User: The target is endoribonuclease YbeY from Bacillota: MNDVKIYFENETDTTIDAAILDNMKRVIEKTVAEEYDGRSFEVSVTIVTNDKIRALNAEYRGKDAPTDVLSFPMDEFDDTSHVEPLGDVVISIERAKKQAEEYGHSLMRELCFLTAHSTLHLLGYDHENGDEERLIMEQKQEDILKSLNITRDI

The starting minibinder is: MSKLDIRLRARQTLKEKREDDGDDDEEIEEVFYRLLRLLAEAANGNESAERRIESYYEEFMRLAQ

Modelled complex:
């Protein structure tokens, strides 16, 4: 059993329903539990605009372009005297809304999908390392969402 | 400076110090974890924590120099 402390910040004018935030927390907890057991983690999740995430992408990735999500993993987890900071997740609300419309599912489903995706990145998965790892990540993402009944129909 | 900016810059700074120094600097790591705790408490509505973030960030940055 993992104890995951998650703190949310919303830097946008868009209101995000508490039910969505609750499901995003459940997604993080499930994702961590699938990969680690018996450890306590801390994850930050910040909702931002396209302008903000573009600025962060430029500053930290050298890519002056908007993106849907950025993940910032911690390099080391050796200090067991603290809740372990797994890392930071930054999500563009504007890109999430657009992608939900394009893919034909709810904002709830899209934010939870991006949360699962980004949490796997915090845990060390990298879909840019080739097709095998990408497929593993995609399957894990779908399995996590299915296990929580966060389907494309809600 | 937003709380997100503070968190990301502090993380990057700690990462760079670890890569450059190789030493285990317990003081800077303890201040870093305290800063993260304040950020979490502020996100949960703790106004006292909110007011203390800037001073802890400045202390962290001073130690990292």
């Amino acid at each position: 059993m993992n104890d995951v402390k998650i703190y949310f910040e919303n830097e946008t004018d868009t209101t995000i329903d508490a039910a969505i935030l609750d499901n995003m927390k459940r997604v993080i907890e499930k994702t961590v539990a699938e990969e680690y057991d018996g450890r306590s983690f801390e994850v930050s999740v910040t909702i931002v605009t396209n302008d903000k995430i573009r600025a962060l992408n430029a500053e930290y990735r050298g890519k002056d372009a908007p993106t849907d999500v950025l993940s910032f993993p911690m390099d080391e987890f050796d200090d067991t005297s603290h809740v372990e900071p797994l890392g930071d997740v930054v999500i563009s609300i504007e890109r999430a809304k657009k992608q939900a419309e394009e893919y034909g599912h709810s904002l709830m489903r899209e934010l939870c999908f991006l949360t699962a995706h980004s949490t796997l990145h915090l845990l060390g998965y990298d879909h840019e390392n080739g097709d095998e790892e990408r497929l593993i990540m995609e399957q894990k993402q779908e399995d996590i969402l299915k296990s929580l009944n966060i389907t494309r129909d809600i | 400076m937003s709380k997100l900016d503070i968190r990301l810059r502090a993380r990057q700074t700690l990462k760079e110090k670890r890569e450059d120094d190789g030493d285990d600097d317990e003081e800077i790591e303890e201040v870093f974890y305290r800063l993260l705790r304040l950020l979490a408490e502020a996100a949960n509505g703790n106004e006292s924590a909110e007011r203390r973030i800037e001073s802890y960030y400045e202390e962290f940055m001073r130690l990292a120099q």

Advisor: Every structure and binding outcome here is a computational prediction, not a measurement.

User: Binder Leu14 and Asn44 make no steady target contact. Is the variant with Leu14 to Tyr and Asn44 to Glu going to bind worse?

Advisor: No, about equally, by prediction. Glu44 rests against target Tyr7, apparently adding little, and Tyr14 finds no steady partner. The starting design remains the reference.

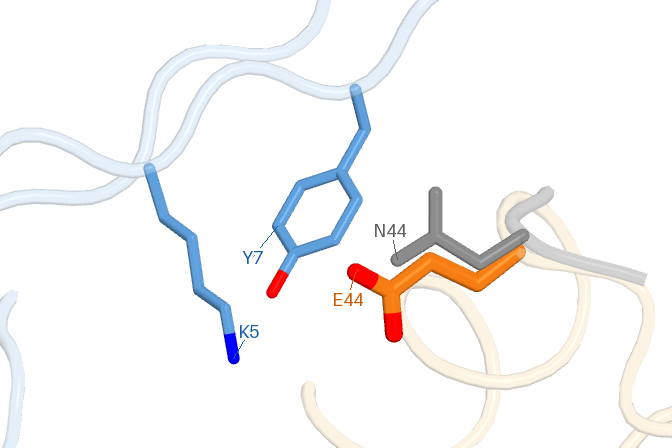
Asn44 to Glu near target Lys5 and Tyr7, with the old side chain gray, the new orange and target residues blue. Here and below, any dashes link polar atoms that lie close in one sampled model; the text follows the consensus of the predictions, so the two can differ.

User: Binder Ala43 touches target Tyr7 and Glu9, while Glu29 and Asn44 lack partners. What's the binding outcome of Glu29 to Asn, Ala43 to Gly and Asn44 to Glu?

Advisor: No meaningful predicted shift. Gly43 only grazes target Glu9, but Glu44 forms a salt bridge with target Lys5, perhaps offsetting the lost packing.

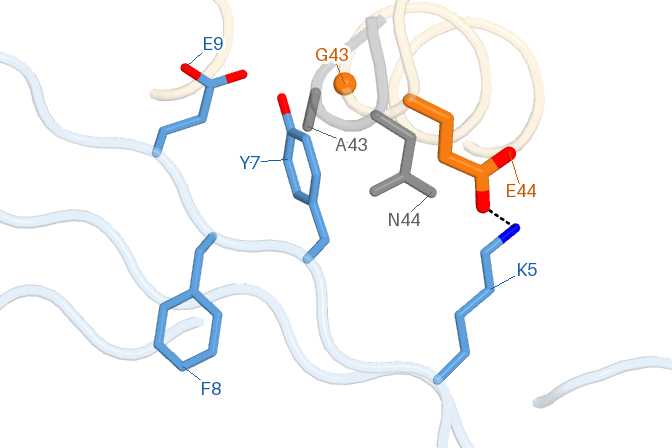
Ala43 to Gly and Asn44 to Glu near target Lys5, Tyr7 and Glu9.

User: Binder Ser2 hydrogen-bonds to target Glu11, Arg11 meets target Phe72, Met74 and Asp88, and loop residue Asp23 lacks partners. Would Ser2 to Thr, Arg11 to Gln and Asp23 to Gly make a stronger or weaker candidate?

Advisor: Stronger, the predictions suggest, and this becomes the reference. Thr2 keeps the hydrogen bond and adds packing. Gln11 trades a salt bridge for a hydrogen bond to the target's Pro73 backbone, while binder Phe32 and Tyr33 reach target Phe77. Any of these could contribute.

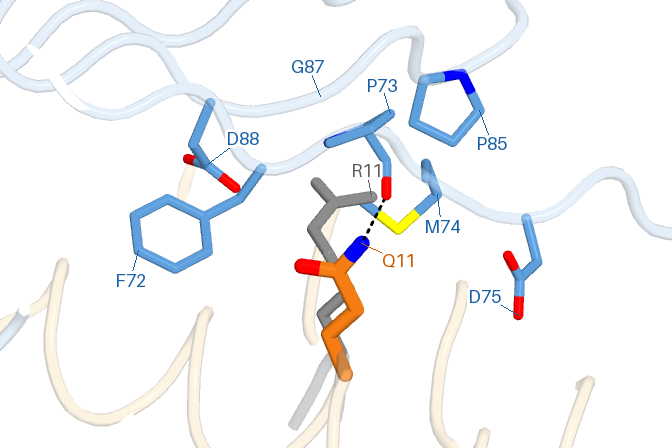
Arg11 to Gln near target Phe72, Pro73, Met74 and Asp88.

User: Binder Leu14 now touches target Phe77. Would Gln11 to Ser, Leu14 to Gln and Ala43 to Val, all at contact positions, leave binding unaffected?

Advisor: No, predicted binding drops sharply, with no reliable placement. Serine may be too short to reach the target backbone, or valine too bulky beside target Tyr7.

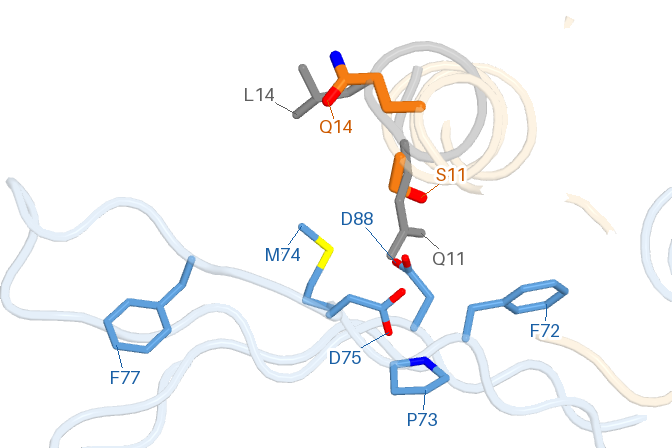
Gln11 to Ser and Leu14 to Gln near target Pro73, Met74 and Phe77.

User: In the binder's first helix, Leu4 sits against target Thr46 and Val90, and Asp5 pairs with target Lys52. Do Leu4 to Arg, Asp5 to Glu and Ala43 to Val undermine the reference?

Advisor: Yes, severely, by prediction. No dependable complex emerges, possibly because arginine brings charge into a largely nonpolar patch.

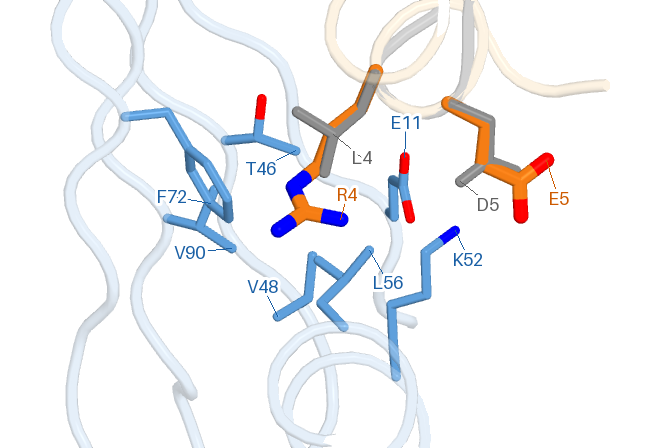
Leu4 to Arg and Asp5 to Glu, overlaid on the reference pose, near target Thr46, Lys52 and Val90.

User: Binder Phe32 lies against target Met74 and Phe77. Is a variant with Phe32 to Tyr, plus Asp5 to His opposite target Lys52, going to bind worse?

Advisor: Yes, worse, as modelled. His5 loses the salt bridge and Tyr32 retains only target Phe77. Either loss could explain it.

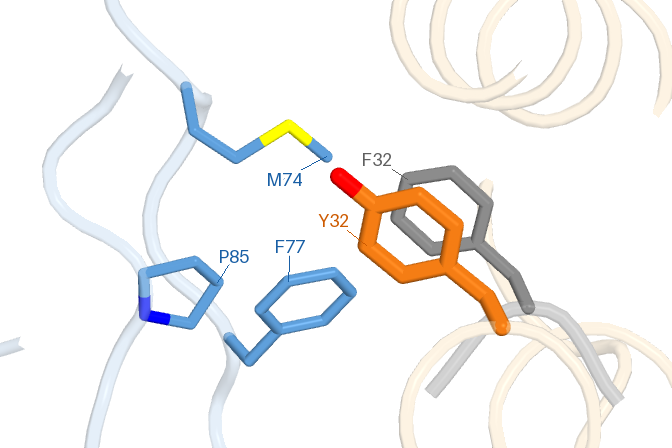
Phe32 to Tyr near target Met74 and Phe77.

User: What's the outcome of Leu4 to Met, at target Thr46 and Val90, with Gln11 to Phe, at target Pro73 and Met74?

Advisor: A large predicted reduction, leaving the binder's position uncertain. Phenylalanine cannot supply glutamine's hydrogen bond, and flexible methionine may fit less snugly than leucine.

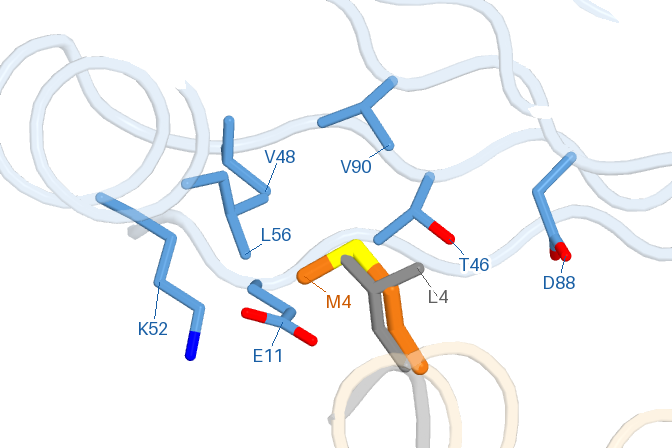
Leu4 to Met near target Thr46 and Val90.

User: Binder Leu8, a turn beyond Leu4, nestles among target Leu56, Tyr60, Phe72 and Asp88. Would Leu4 to Lys with Leu8 to Pro be stronger or weaker?

Advisor: Far weaker, it seems from the prediction, with no convincing pose. Both hydrophobic side chains are replaced, and proline probably disrupts the helix.

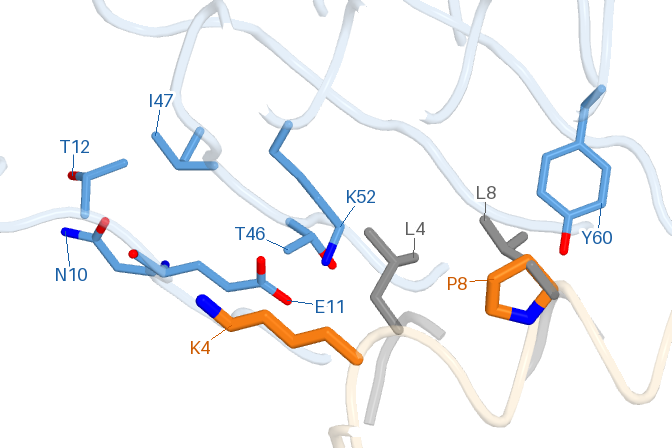
Leu4 to Lys and Leu8 to Pro, overlaid on the reference pose, near target Thr46 and Tyr60.

User: Binder Arg9 engages target Glu59 and Tyr60, Gln12 touches target Tyr60, and Leu36 touches target Pro85. Would Arg9 to Ala, Gln12 to Glu and Leu36 to Glu leave binding unaffected?

Advisor: No, computed binding falls steeply, and the binder cannot be placed reliably. Removing a positive charge and adding two negative ones likely suits this acidic surface poorly.

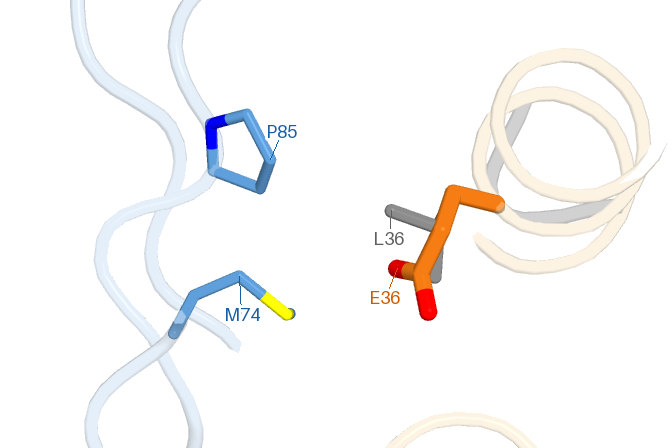
Leu36 to Glu, overlaid on the reference pose, near target Met74 and Pro85.

User: Binder Arg7 and Arg37 form salt bridges with target Asp88 and Glu42, respectively. Do Arg7 to Asp and Arg37 to Val undermine the reference?

Advisor: Yes, greatly, and no trustworthy pose is predicted. Neither replacement can keep its bridge, and Asp7 may repel target Asp88.

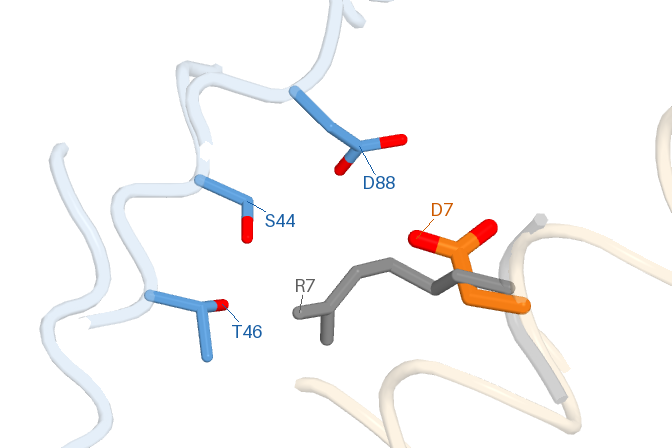
Arg7 to Asp near target Ser44, Thr46 and Asp88.

User: In the binder's second helix, Tyr33 touches target Phe77, and Asn44 now touches target Tyr7. Is Tyr33 to Arg with Asn44 to Glu going to bind worse?

Advisor: No, better, by prediction, so both enter the reference. Arg33 lies against target Phe77 and Asp79, and Glu44 adds a salt bridge to target Lys5. Arginine may suit that acidic loop, though neither substitution appears alone.

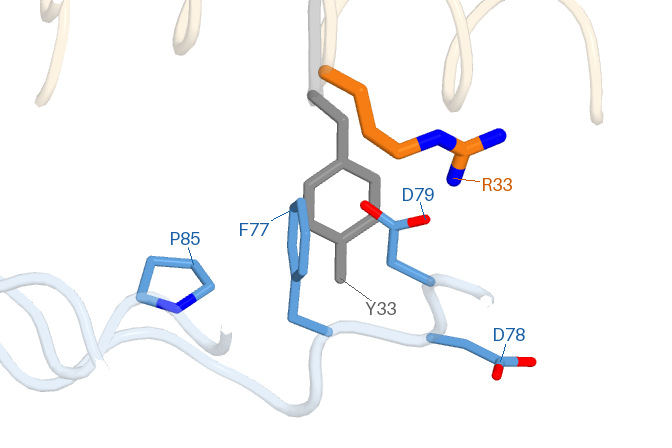
Tyr33 to Arg near target Phe77, Asp78 and Asp79.

User: Binder Thr2 now hydrogen-bonds to target Glu11 and Lys52, and Leu36 touches target Phe77. What's the outcome of Thr2 to Asn with Leu36 to Phe?

Advisor: A predicted reduction. Asn2 keeps only the hydrogen bond to target Glu11, and Phe36 shifts to target Met74. Losing threonine's extra contacts or accommodating the ring may be costly.

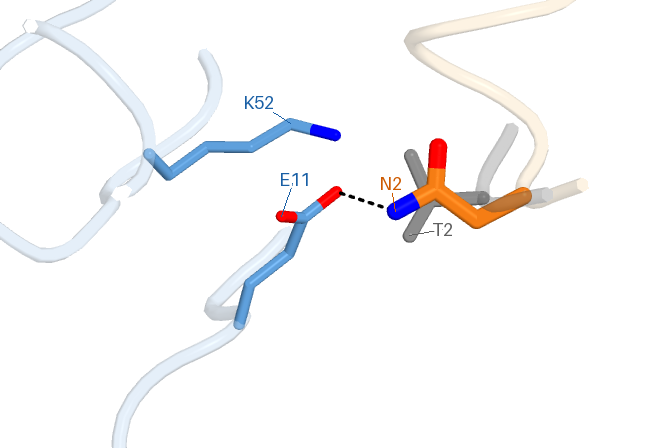
Thr2 to Asn near target Glu11 and Lys52.

User: Binder Leu4 touches target Thr46, Val90 and Asp88, the last also paired with binder Arg7. Would Leu4 to Met with Arg7 to His be stronger or weaker?

Advisor: Much weaker, as computed, without a credible binding arrangement. Shorter, mostly neutral histidine probably cannot maintain the salt bridge, and methionine is again a suspect.

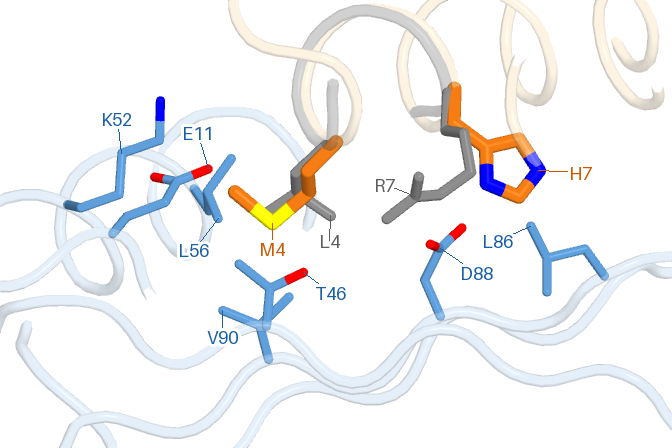
Leu4 to Met and Arg7 to His near target Thr46, Asp88 and Val90.

User: Binder Lys3 forms a salt bridge with target Glu9, while Leu14 currently lacks a steady partner. Would Lys3 to His with Leu14 to Tyr leave binding unaffected?

Advisor: No, predicted binding rises, making this the reference. His3 hydrogen-bonds to target Glu9, which also gains a bridge from binder Arg7. Tyr14 lies against target Glu76 and Phe77. It found no partner earlier, so any benefit likely depends on its surroundings.

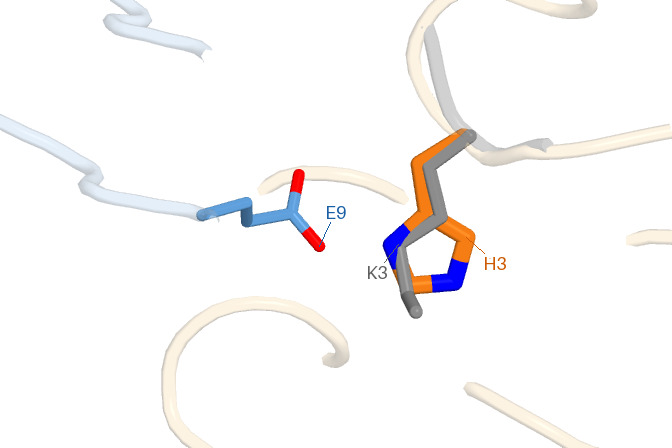
Lys3 to His beside target Glu9.

User: Binder Leu4 meets target Thr46 and Val90, Gln11 meets target Pro73, Met74 and Glu76, and Phe32 meets target Met74 and Phe77. Do Leu4 to Ile, Gln11 to Lys and Phe32 to His undermine the reference?

Advisor: Yes, they are expected to. Ile4 keeps leucine's partners, and Lys11 bridges to target Asp88, but glutamine's hydrogen bonds go and His32 loses steady contact. A looser hold on the target loop may be responsible.

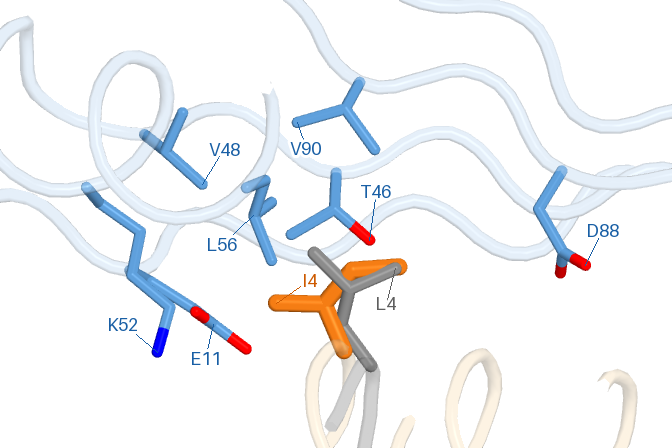
Leu4 to Ile near target Glu11, Thr46 and Val90.

User: Is Gln11 to Arg, at that same loop, with Ala43 to Gly, at target Tyr7 and Glu9, going to bind worse?

Advisor: Yes, worse, by prediction. Arg11 bridges to target Glu76 and Asp88, yet binder Tyr14 and Glu29 leave target Phe77, and Gly43 leaves target Tyr7. Lost packing may outweigh the new bridges.

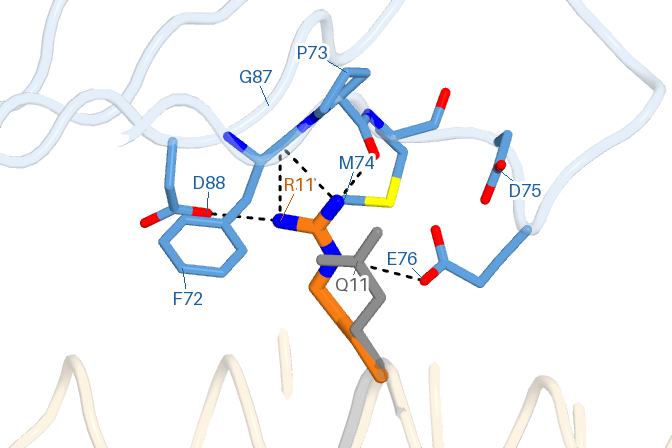
Gln11 to Arg near target Pro73, Glu76 and Asp88.

User: Binder Glu41 has no steady target contact. What's the outcome of Gln11 to Arg with Glu41 to Leu instead?

Advisor: A computed reduction. Arg11 makes the same bridges, while binder Phe32 and Leu36 leave target Met74. Arginine plausibly disturbs neighboring packing, though it never changes alone.

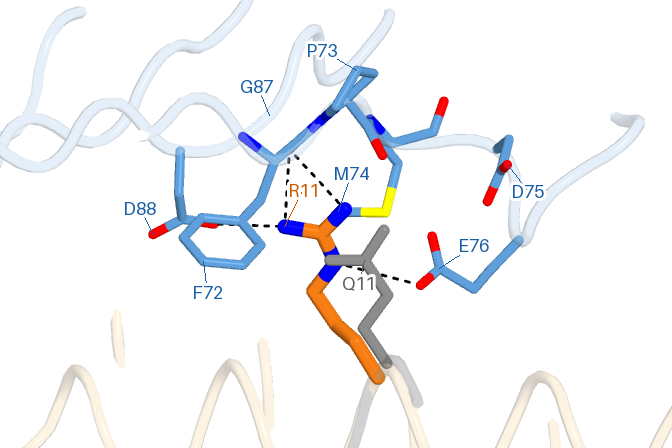
Gln11 to Arg near target Met74, Glu76 and Asp88.

User: Binder Glu29 touches target Phe77, and Ala43 touches target Tyr7 and Glu9. Would Glu29 to Asn with Ala43 to Gly be stronger or weaker?

Advisor: Weaker, the predictions suggest. Asn29 loses contact and Gly43 merely brushes the target. This pair may have been tolerated earlier because Glu29 had no contact to lose and Glu44 arrived alongside it.

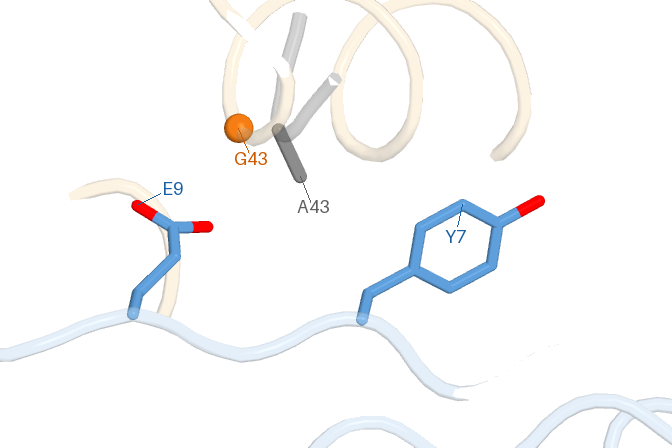
Ala43 to Gly near target Tyr7 and Glu9.

User: Which design is best overall?

Advisor: The last reference, predicted to bind far better than the start. It carries Ser2 to Thr, Lys3 to His, Arg11 to Gln, Leu14 to Tyr, Asp23 to Gly, Tyr33 to Arg and Asn44 to Glu.

Its sequence is: MTHLDIRLRAQQTYKEKREDDGGDDEEIEEVFRRLLRLLAEAAEGNESAERRIESYYEEFMRLAQ

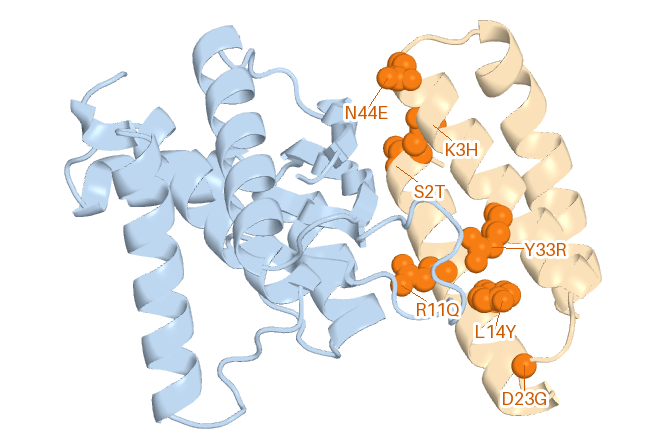
The final complex, with the target pale blue, the binder pale orange and changed side chains as orange spheres.

User: What does this target want from a binder?

Advisor: The predictions favor a first helix with Leu4 against target Thr46 and Val90, and Leu8 against target Leu56, Tyr60 and Phe72. Complementary charges surround them: binder Asp5, Arg7, Arg9, Arg37 and Glu44 face target Lys52, Asp88, Glu59, Glu42 and Lys5, respectively. Binder Thr2 and His3 offer hydrogen bonds to target Glu11 and Glu9.

Along the target loop holding Met74 and Phe77, they favor neutral, hydrogen-bonding Gln11, with packing from binder Tyr14, Glu29, Phe32, Arg33 and Leu36. Small Ala43 suits target Tyr7.

Because the substitutions come in groups, individual roles remain inferences. Still, the predictions argue against replacing Leu4, putting proline in the first helix, removing arginines that face acidic residues, or trading loop packing for extra salt bridges at binder position 11.